Antibody Fv design against Vibrionaceae pyridoxamine 5-phosphate oxidase

Target, pyridoxamine 5-phosphate oxidase (possibly a single domain): MSQNLALLPPDEKQMIELDKQASYAVWQVKNGVAERGILLQQAQAQTEDSMREHFEHCVEKYSKIMGL

Starting Fv, numbered sequentially along each chain: VH: EVQLVESGAEVKKPGASVKVSCKASGYTFTFGYIHWVRQAPGQRLEWMGWINPGFDRTKYSQKFQDRVTITRDTSASTAYMELSSLRSEDTAIYYCARAQIIYLFDSSGSIIFVTDYWGQGTLVTVSS VL: QSALTQPASVSGSPGQSITISCTGTSSNIGGSDDVSWFQQHPGKAPKLMLYDVSKRPSGVSSRFSGSKSGNTASLTISGLQAEDEADYYCSSSTSNGSYVFGGGTKLTVL

All structures and binding effects here were computed rather than measured, and may be mistaken.

Candidate 1. Incorporating heavy-chain F105Y was predicted to leave affinity about the same. This CDR-H3 position lay against target Y24 and W27 with either ring, so the added hydroxyl apparently offered little. Nearby, heavy-chain I111 picked up target I16 and K20, while heavy-chain Y103 let go of target I16 and D19. The starting design remained the baseline.

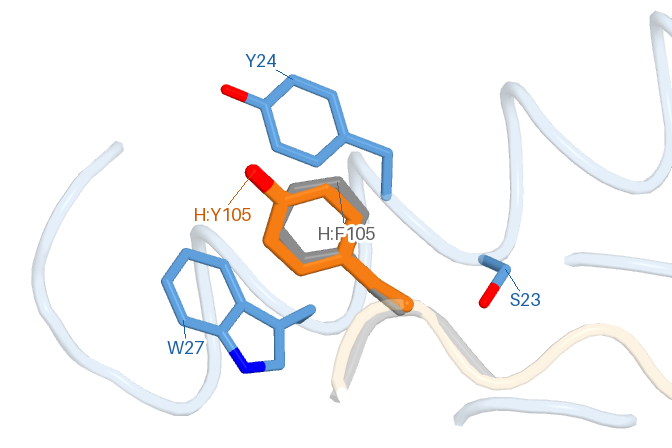
Heavy-chain F105Y beside target S23, Y24 and W27, with the old side chain gray, the new one orange and target residues blue. These views use one predicted model apiece and draw its polar contacts as dashes; the text goes by what most predictions agree on, which may be fewer bonds.

Candidate 2. The heavy-chain I101L/F105V variant had higher predicted affinity than the baseline. In CDR-H3, L101 kept the backbone hydrogen bond to target K61 and added packing against target I16 and D19, which heavy-chain Y103 gave up. The smaller V105 still reached target Y24 and W27. Leucine branches farther from the backbone than isoleucine and may have fitted the helix surface better, though neither mutation was tested alone. Both were carried forward.

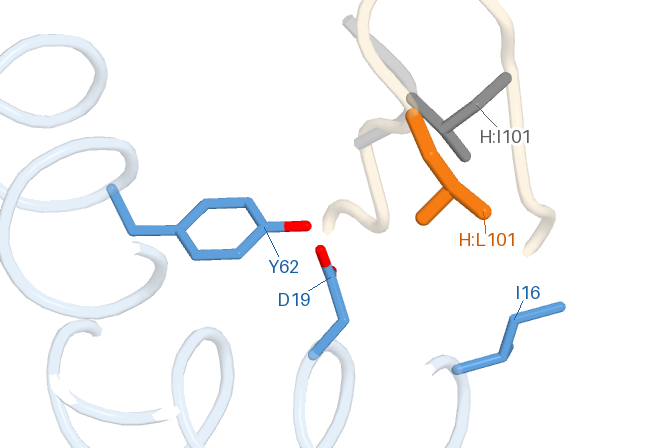
Heavy-chain I101L with target I16, D19 and Y62.

Candidate 3. When heavy-chain Y33K and light-chain T94K were modeled, the complex was destabilized. Y33 in CDR-H1 had hydrogen-bonded to target E12, and lysine found no lasting partner despite its complementary charge. Light-chain position 94 only grazed the target's N-terminus before and after. The pose shifted: heavy-chain F31 moved from target H57 to M15, I16 and D19, and heavy-chain F55 and R57 lost packing on target M15 and E12, respectively. A loosened hold around E12 may explain the decline. Neither mutation was kept.

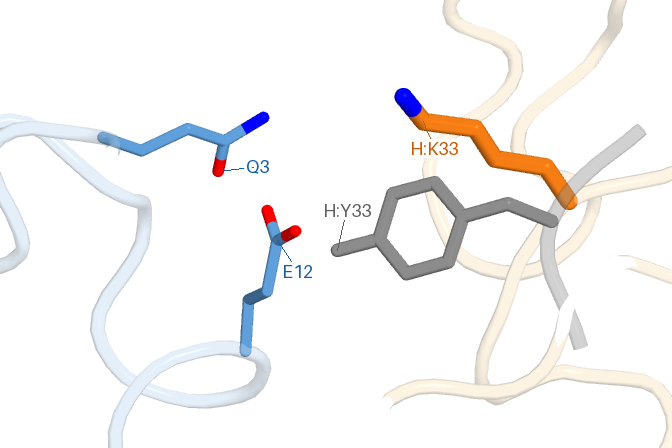
Heavy-chain Y33K with target Q3 and E12.

Candidate 4. Incorporating heavy-chain Y103W/V105F with light-chain G31M was predicted to reduce affinity sharply. Y103 had rested on target K20 while its backbone hydrogen-bonded to target S23 and Y62; V105 had met target Y24 and W27, and G31 had no stable contact. The variant could not be placed reliably and was dropped. Phenylalanine had been accommodated at 105 in the starting design, which cast more suspicion on the bulky tryptophan or the methionine.

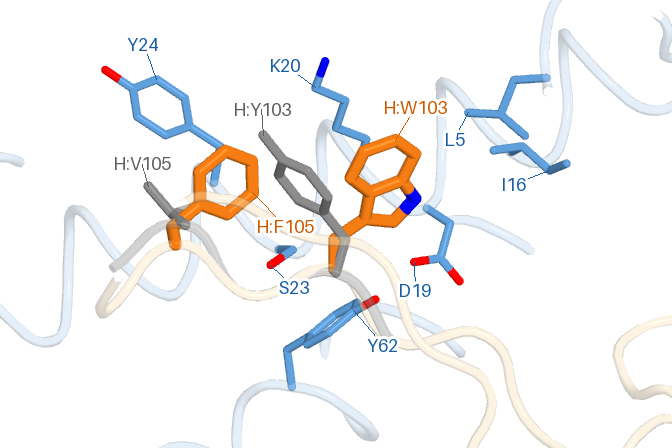
Heavy-chain Y103W/V105F among target residues including K20, S23, Y24 and Y62.

Candidate 5. The heavy-chain F55L/Y103K/V105L variant fell far below the baseline in predicted affinity. It removed the CDR-H2 ring that covered target D11, E12 and M15, put a positive charge where Y103 had met target K20, and enlarged the side chain facing target Y24 and W27. Lost aromatic surface and charge repulsion were plausible causes, but no dependable pose emerged to support either. The baseline stood.

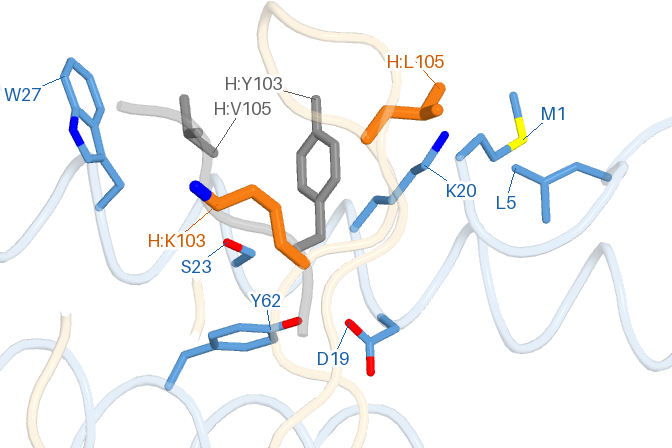
Heavy-chain Y103K/V105L laid onto the baseline pose, near target D19, K20, S23 and W27.

Candidate 6. When heavy-chain F31Y/Y33R/L101R was modeled, the complex was severely destabilized. In the baseline, F31 lay on target H54 and H57, Y33 bonded to target E12, and L101 packed against target I16 and D19 with its backbone bound to K61. The new arrangement was too uncertain to interpret. Acidic neighbors might seem to invite arginine, but its length and solvation cost could have outweighed any attraction. All three mutations were discarded.

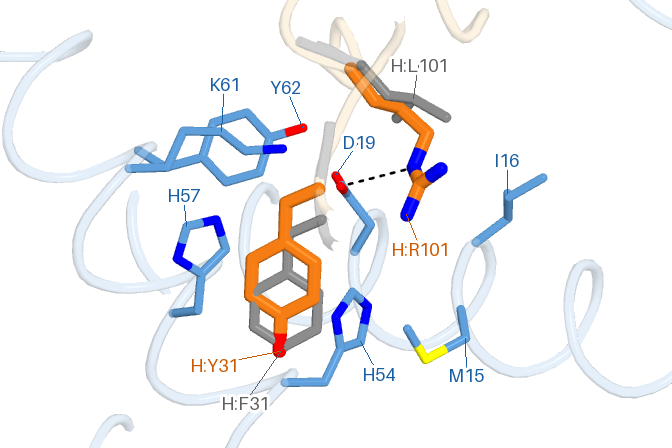
Heavy-chain F31Y/L101R with target I16, D19, H54, H57 and K61.

Candidate 7. Incorporating heavy-chain F55R/D106W with light-chain T94Y was predicted to weaken binding greatly. D106 had only brushed target W27, and T94 target M1 and S2, whereas F55 had packed against target D11, E12 and M15. Losing that ring was a reasonable suspect, although two large aromatics arrived at the same time and the model gave no trustworthy pose. The baseline was unchanged.

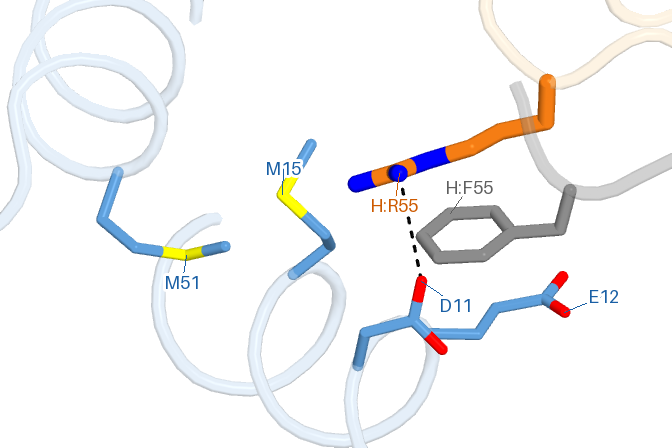
Heavy-chain F55R with target D11, E12, M15 and M51.

Candidate 8. The heavy-chain Y103I variant had lower predicted affinity than the baseline and was not kept. Isoleucine preserved the backbone hydrogen bonds to target S23 and Y62 and the packing on K20. It even added target D19, while heavy-chain I111 gained target I16. These contacts did not explain the decline.

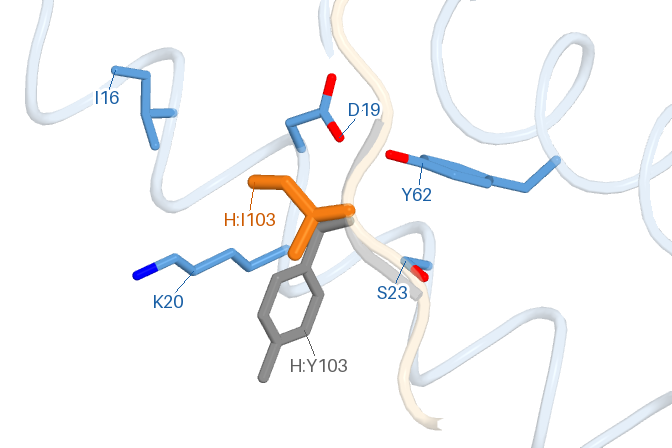
Heavy-chain Y103I with target I16, D19, K20, S23 and Y62.

Candidate 9. When heavy-chain N52R/L101P/Y103T was modeled, the complex lost much of its stability. N52 in CDR-H2 had hydrogen-bonded to target E12, and the backbones of L101 and Y103 had tied CDR-H3 to target K61, S23 and Y62. Proline restricts the backbone and lacks an amide hydrogen, so it may have distorted the loop, while arginine may have been too long to replace asparagine. With no reliable pose, the causes remained open. The set was rejected.

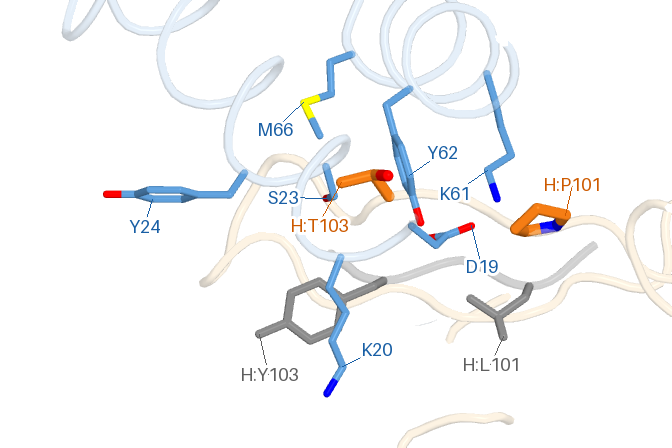
Heavy-chain L101P/Y103T superimposed on the baseline pose, near target K20, S23, K61 and Y62.

Candidate 10. Incorporating heavy-chain Q100D was predicted to reduce affinity. Glutamine at this CDR-H3 position had packed against target K61, and aspartate kept that contact and added a salt bridge. Next door, however, heavy-chain L101 came away from target I16 and D19. An ion pair must pay for shedding water, and here it may not have compensated for the lost packing. The baseline kept Q100.

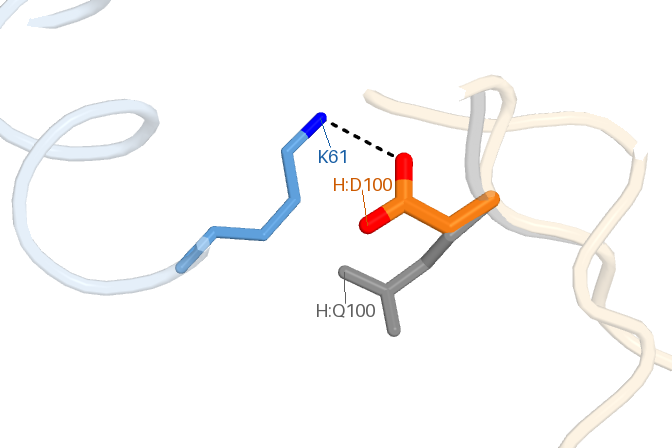
Heavy-chain Q100D with target K61.

Candidate 11. The heavy-chain F31I/W50L variant roughly matched the baseline in predicted affinity. I31 met target H54 and H57 as phenylalanine had, and L50 in CDR-H2 lost only a marginal contact with target Q3. Elsewhere, heavy-chain T28 reached target H57, heavy-chain R57 formed a salt bridge with target D11, and light-chain D33 bonded to the backbone of target M1, while heavy-chain I102 left target K61. Neither ring appeared essential, but the mutations were not adopted.

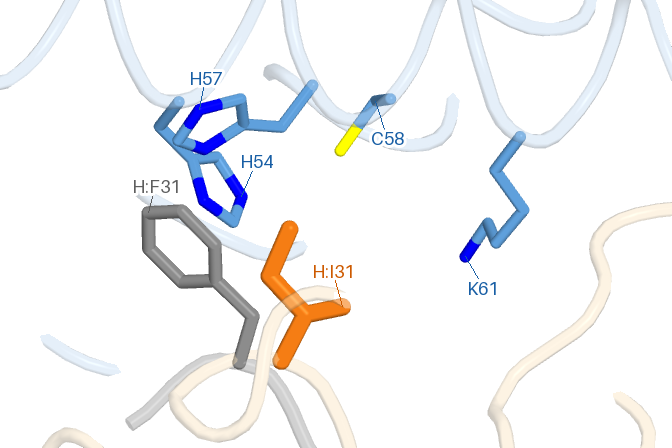
Heavy-chain F31I with target H54, H57, C58 and K61.

Candidate 12. When heavy-chain Y103P/D106E was modeled, the complex was strongly destabilized. D106E was a conservative change at a position that scarcely reached target W27. Y103P, in contrast, removed the ring from target K20 and constrained a backbone that had bonded to target S23 and Y62. Proline was thus the likelier cause, though the variant's placement was too uncertain to confirm it. Both mutations were set aside.

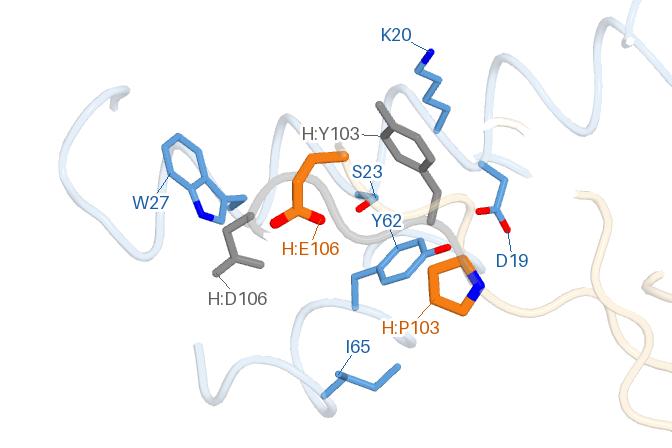
Heavy-chain Y103P/D106E with target K20, S23, W27 and Y62.

Candidate 13. Incorporating heavy-chain V105Y/F113N with light-chain S93L was predicted to cause a large drop in affinity. V105 had sat against target Y24 and W27, while F113 and S93 each just grazed target S2. No credible pose resulted. Since tyrosine at 105 had been neutral in candidate 1, the other two mutations were more suspect, perhaps because swapping polar and nonpolar character disturbed how CDR-H3 and CDR-L3 supported each other. None was retained.

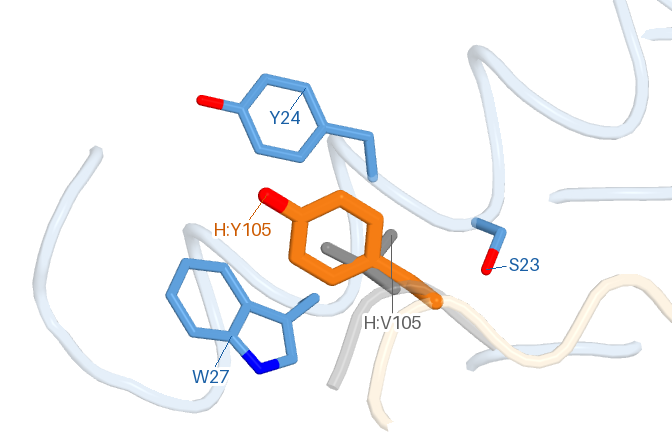
Heavy-chain V105Y with target S23, Y24 and W27.

Candidate 14. The heavy-chain G54R variant exceeded the baseline in predicted affinity. Glycine at this CDR-H2 position had made no lasting contact, whereas arginine lay against target M15. Heavy-chain F31 also gained target E53, heavy-chain L104 gained target Y62, and the backbone of heavy-chain I111 bonded to target S2. The arginine formed no salt bridge, so the benefit may have come from its long aliphatic stem and from small adjustments across the interface. G54R joined the baseline.

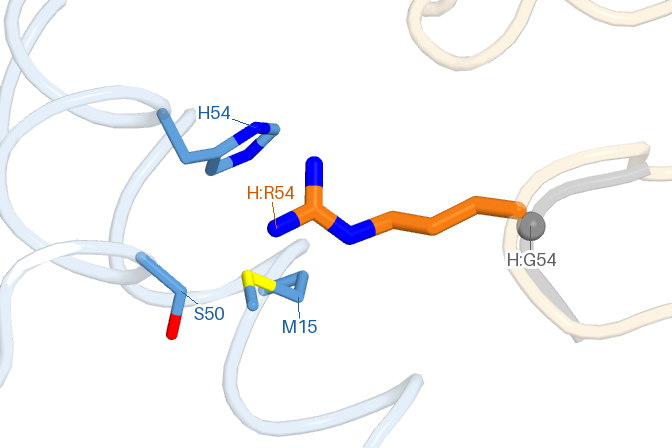
Heavy-chain G54R with target M15, S50 and H54.

Candidate 15. When heavy-chain D56G/Y103I was modeled, the complex became less stable. Position 56 in CDR-H2 had no steady partner in either form, and I103 reproduced tyrosine's contacts with target K20, S23 and Y62. Heavy-chain Y33 gained target M1, but heavy-chain F31 lost target E53, and heavy-chain I111 lost target S2 and K20. The result agreed with candidate 8, although added flexibility from glycine could also have contributed. The pair was dropped.

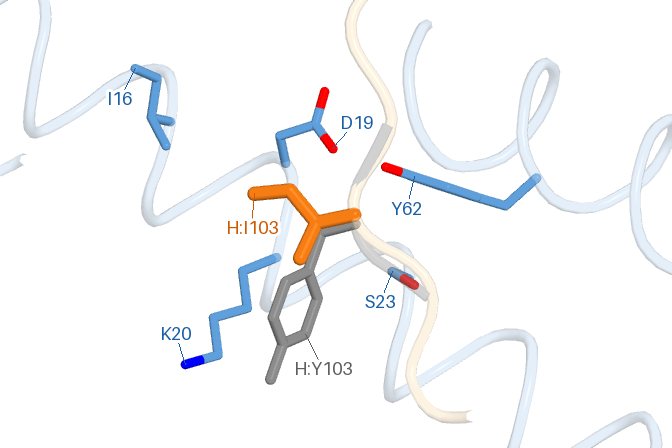
Heavy-chain Y103I near target D19, K20, S23 and Y62.

Candidate 16. Incorporating heavy-chain D106Q/S110D was predicted to lower affinity steeply, and the baseline stood. Q106 skimmed target W27 as aspartate had, and D110 lost serine's faint contacts with target M1 and S2. Such small differences did not account for so large a loss. Moving a negative charge along CDR-H3 may have altered the loop's preferred shape.

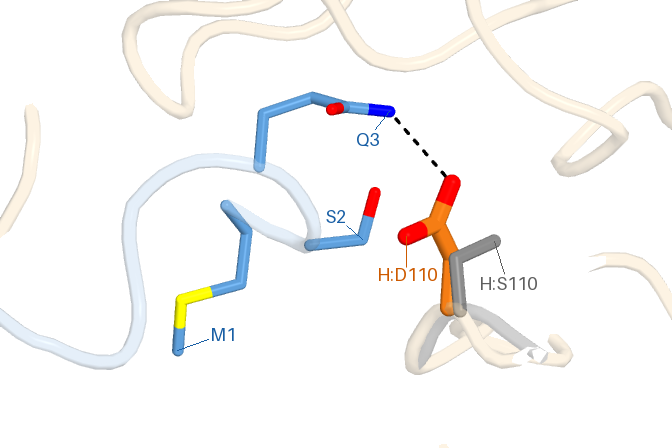
Heavy-chain S110D with target M1, S2 and Q3.

Candidate 17. The heavy-chain F31H/Q100D/F113L variant improved on the baseline's predicted affinity. H31 gave up target E53 but added a hydrogen bond to its packing on target H57. Position 100 only brushed target K61 before and after, and the change at 113 exchanged target Q3 for M1. Target M1 also gained packing from heavy-chain W50, and its backbone bonded to heavy-chain I111 and light-chain D34. Heavy-chain Y33 and I111 lost their hydrogen bonds to target E12 and S2, respectively, and heavy-chain R57 left target P9. Because Q100D alone had been unfavorable earlier, the gain plausibly arose around H57 or M1, but no single mutation could be credited. All three were carried forward.

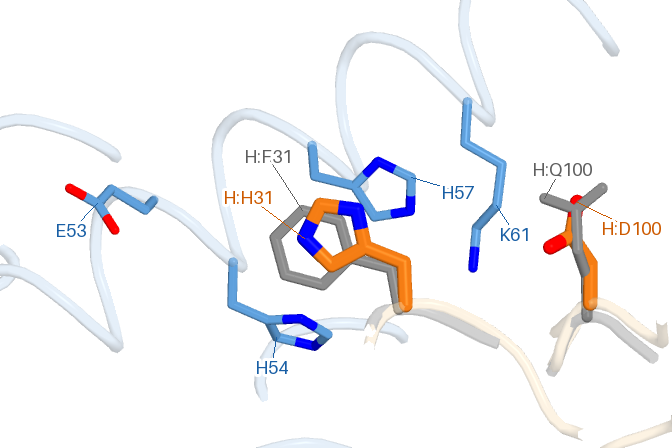
Heavy-chain F31H/Q100D with target E53, H54, H57 and K61.

Candidate 18. When heavy-chain Y103I/S108G was modeled, the stability of the complex was essentially unaffected. I103 kept target K20, S23 and Y62 and added D19, while heavy-chain I111 gained packing on target M1. Position 108 in CDR-H3 had no persistent contact either way. Glycine or the altered baseline may have offset the earlier cost of Y103I, but the contacts did not settle this. Neither mutation was adopted.

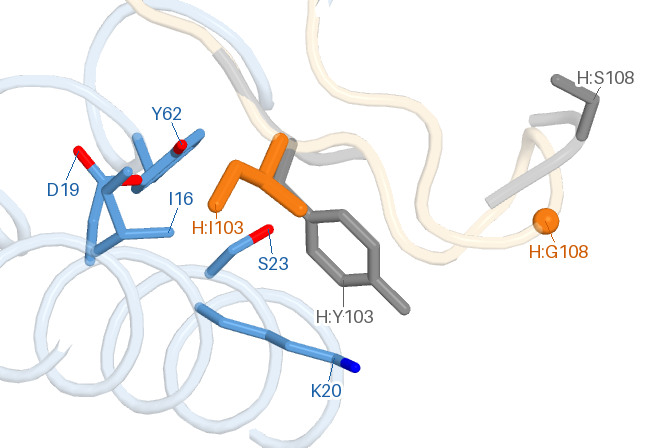
Heavy-chain Y103I/S108G with target I16, D19, K20, S23 and Y62.

The best design was candidate 17, carrying heavy-chain F31H/G54R/Q100D/I101L/F105V/F113L and an unchanged light chain. It was predicted to bind far better than the starting Fv, with a confidently modeled interface.

Final sequence: VH: EVQLVESGAEVKKPGASVKVSCKASGYTFTHGYIHWVRQAPGQRLEWMGWINPRFDRTKYSQKFQDRVTITRDTSASTAYMELSSLRSEDTAIYYCARADLIYLVDSSGSIILVTDYWGQGTLVTVSS VL: QSALTQPASVSGSPGQSITISCTGTSSNIGGSDDVSWFQQHPGKAPKLMLYDVSKRPSGVSSRFSGSKSGNTASLTISGLQAEDEADYYCSSSTSNGSYVFGGGTKLTVL

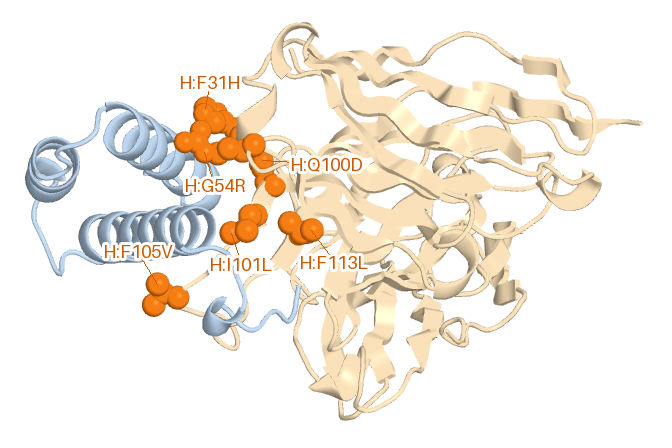
The whole final complex, with the target pale blue, the binder pale orange and side chains that differ from the start as orange spheres.

The predictions favored an interface built on heavy-chain CDR-H3, with the backbone at 101 and 103 hydrogen-bonded to target K61, S23 and Y62. Moderately sized aliphatic side chains suited the surrounding helices: heavy-chain L101 on target I16, I102 on target K61, Y62 and I65, L104 on target Y62, and V105 on target Y24 and W27. Tyrosine was the safest choice at heavy-chain 103, against target K20, since variants with isoleucine at best broke even.

Around that core, the favored design held target E12 with polar heavy-chain N52 and R57, and covered target M15 with aromatic heavy-chain F55 and long R54. Heavy-chain 31 accepted several side chains able to pack on target H57, with histidine also offering a hydrogen bond. Target M1 was surrounded by heavy-chain Y33, W50 and L113 and light-chain S93, its backbone bound by heavy-chain I111 and light-chain D34 and Y99. That site could differ if the target continues beyond this N-terminus.

The predictions argued against proline at heavy-chain 101 or 103, positive charge at heavy-chain 33, 101 or 103, and replacing heavy-chain F55 or the lightly contacting D106, although all of these were tested only in combinations. Overall, they favored adding packing while preserving the backbone hydrogen bonds of CDR-H3, and an extra salt bridge or contact did not by itself ensure a gain.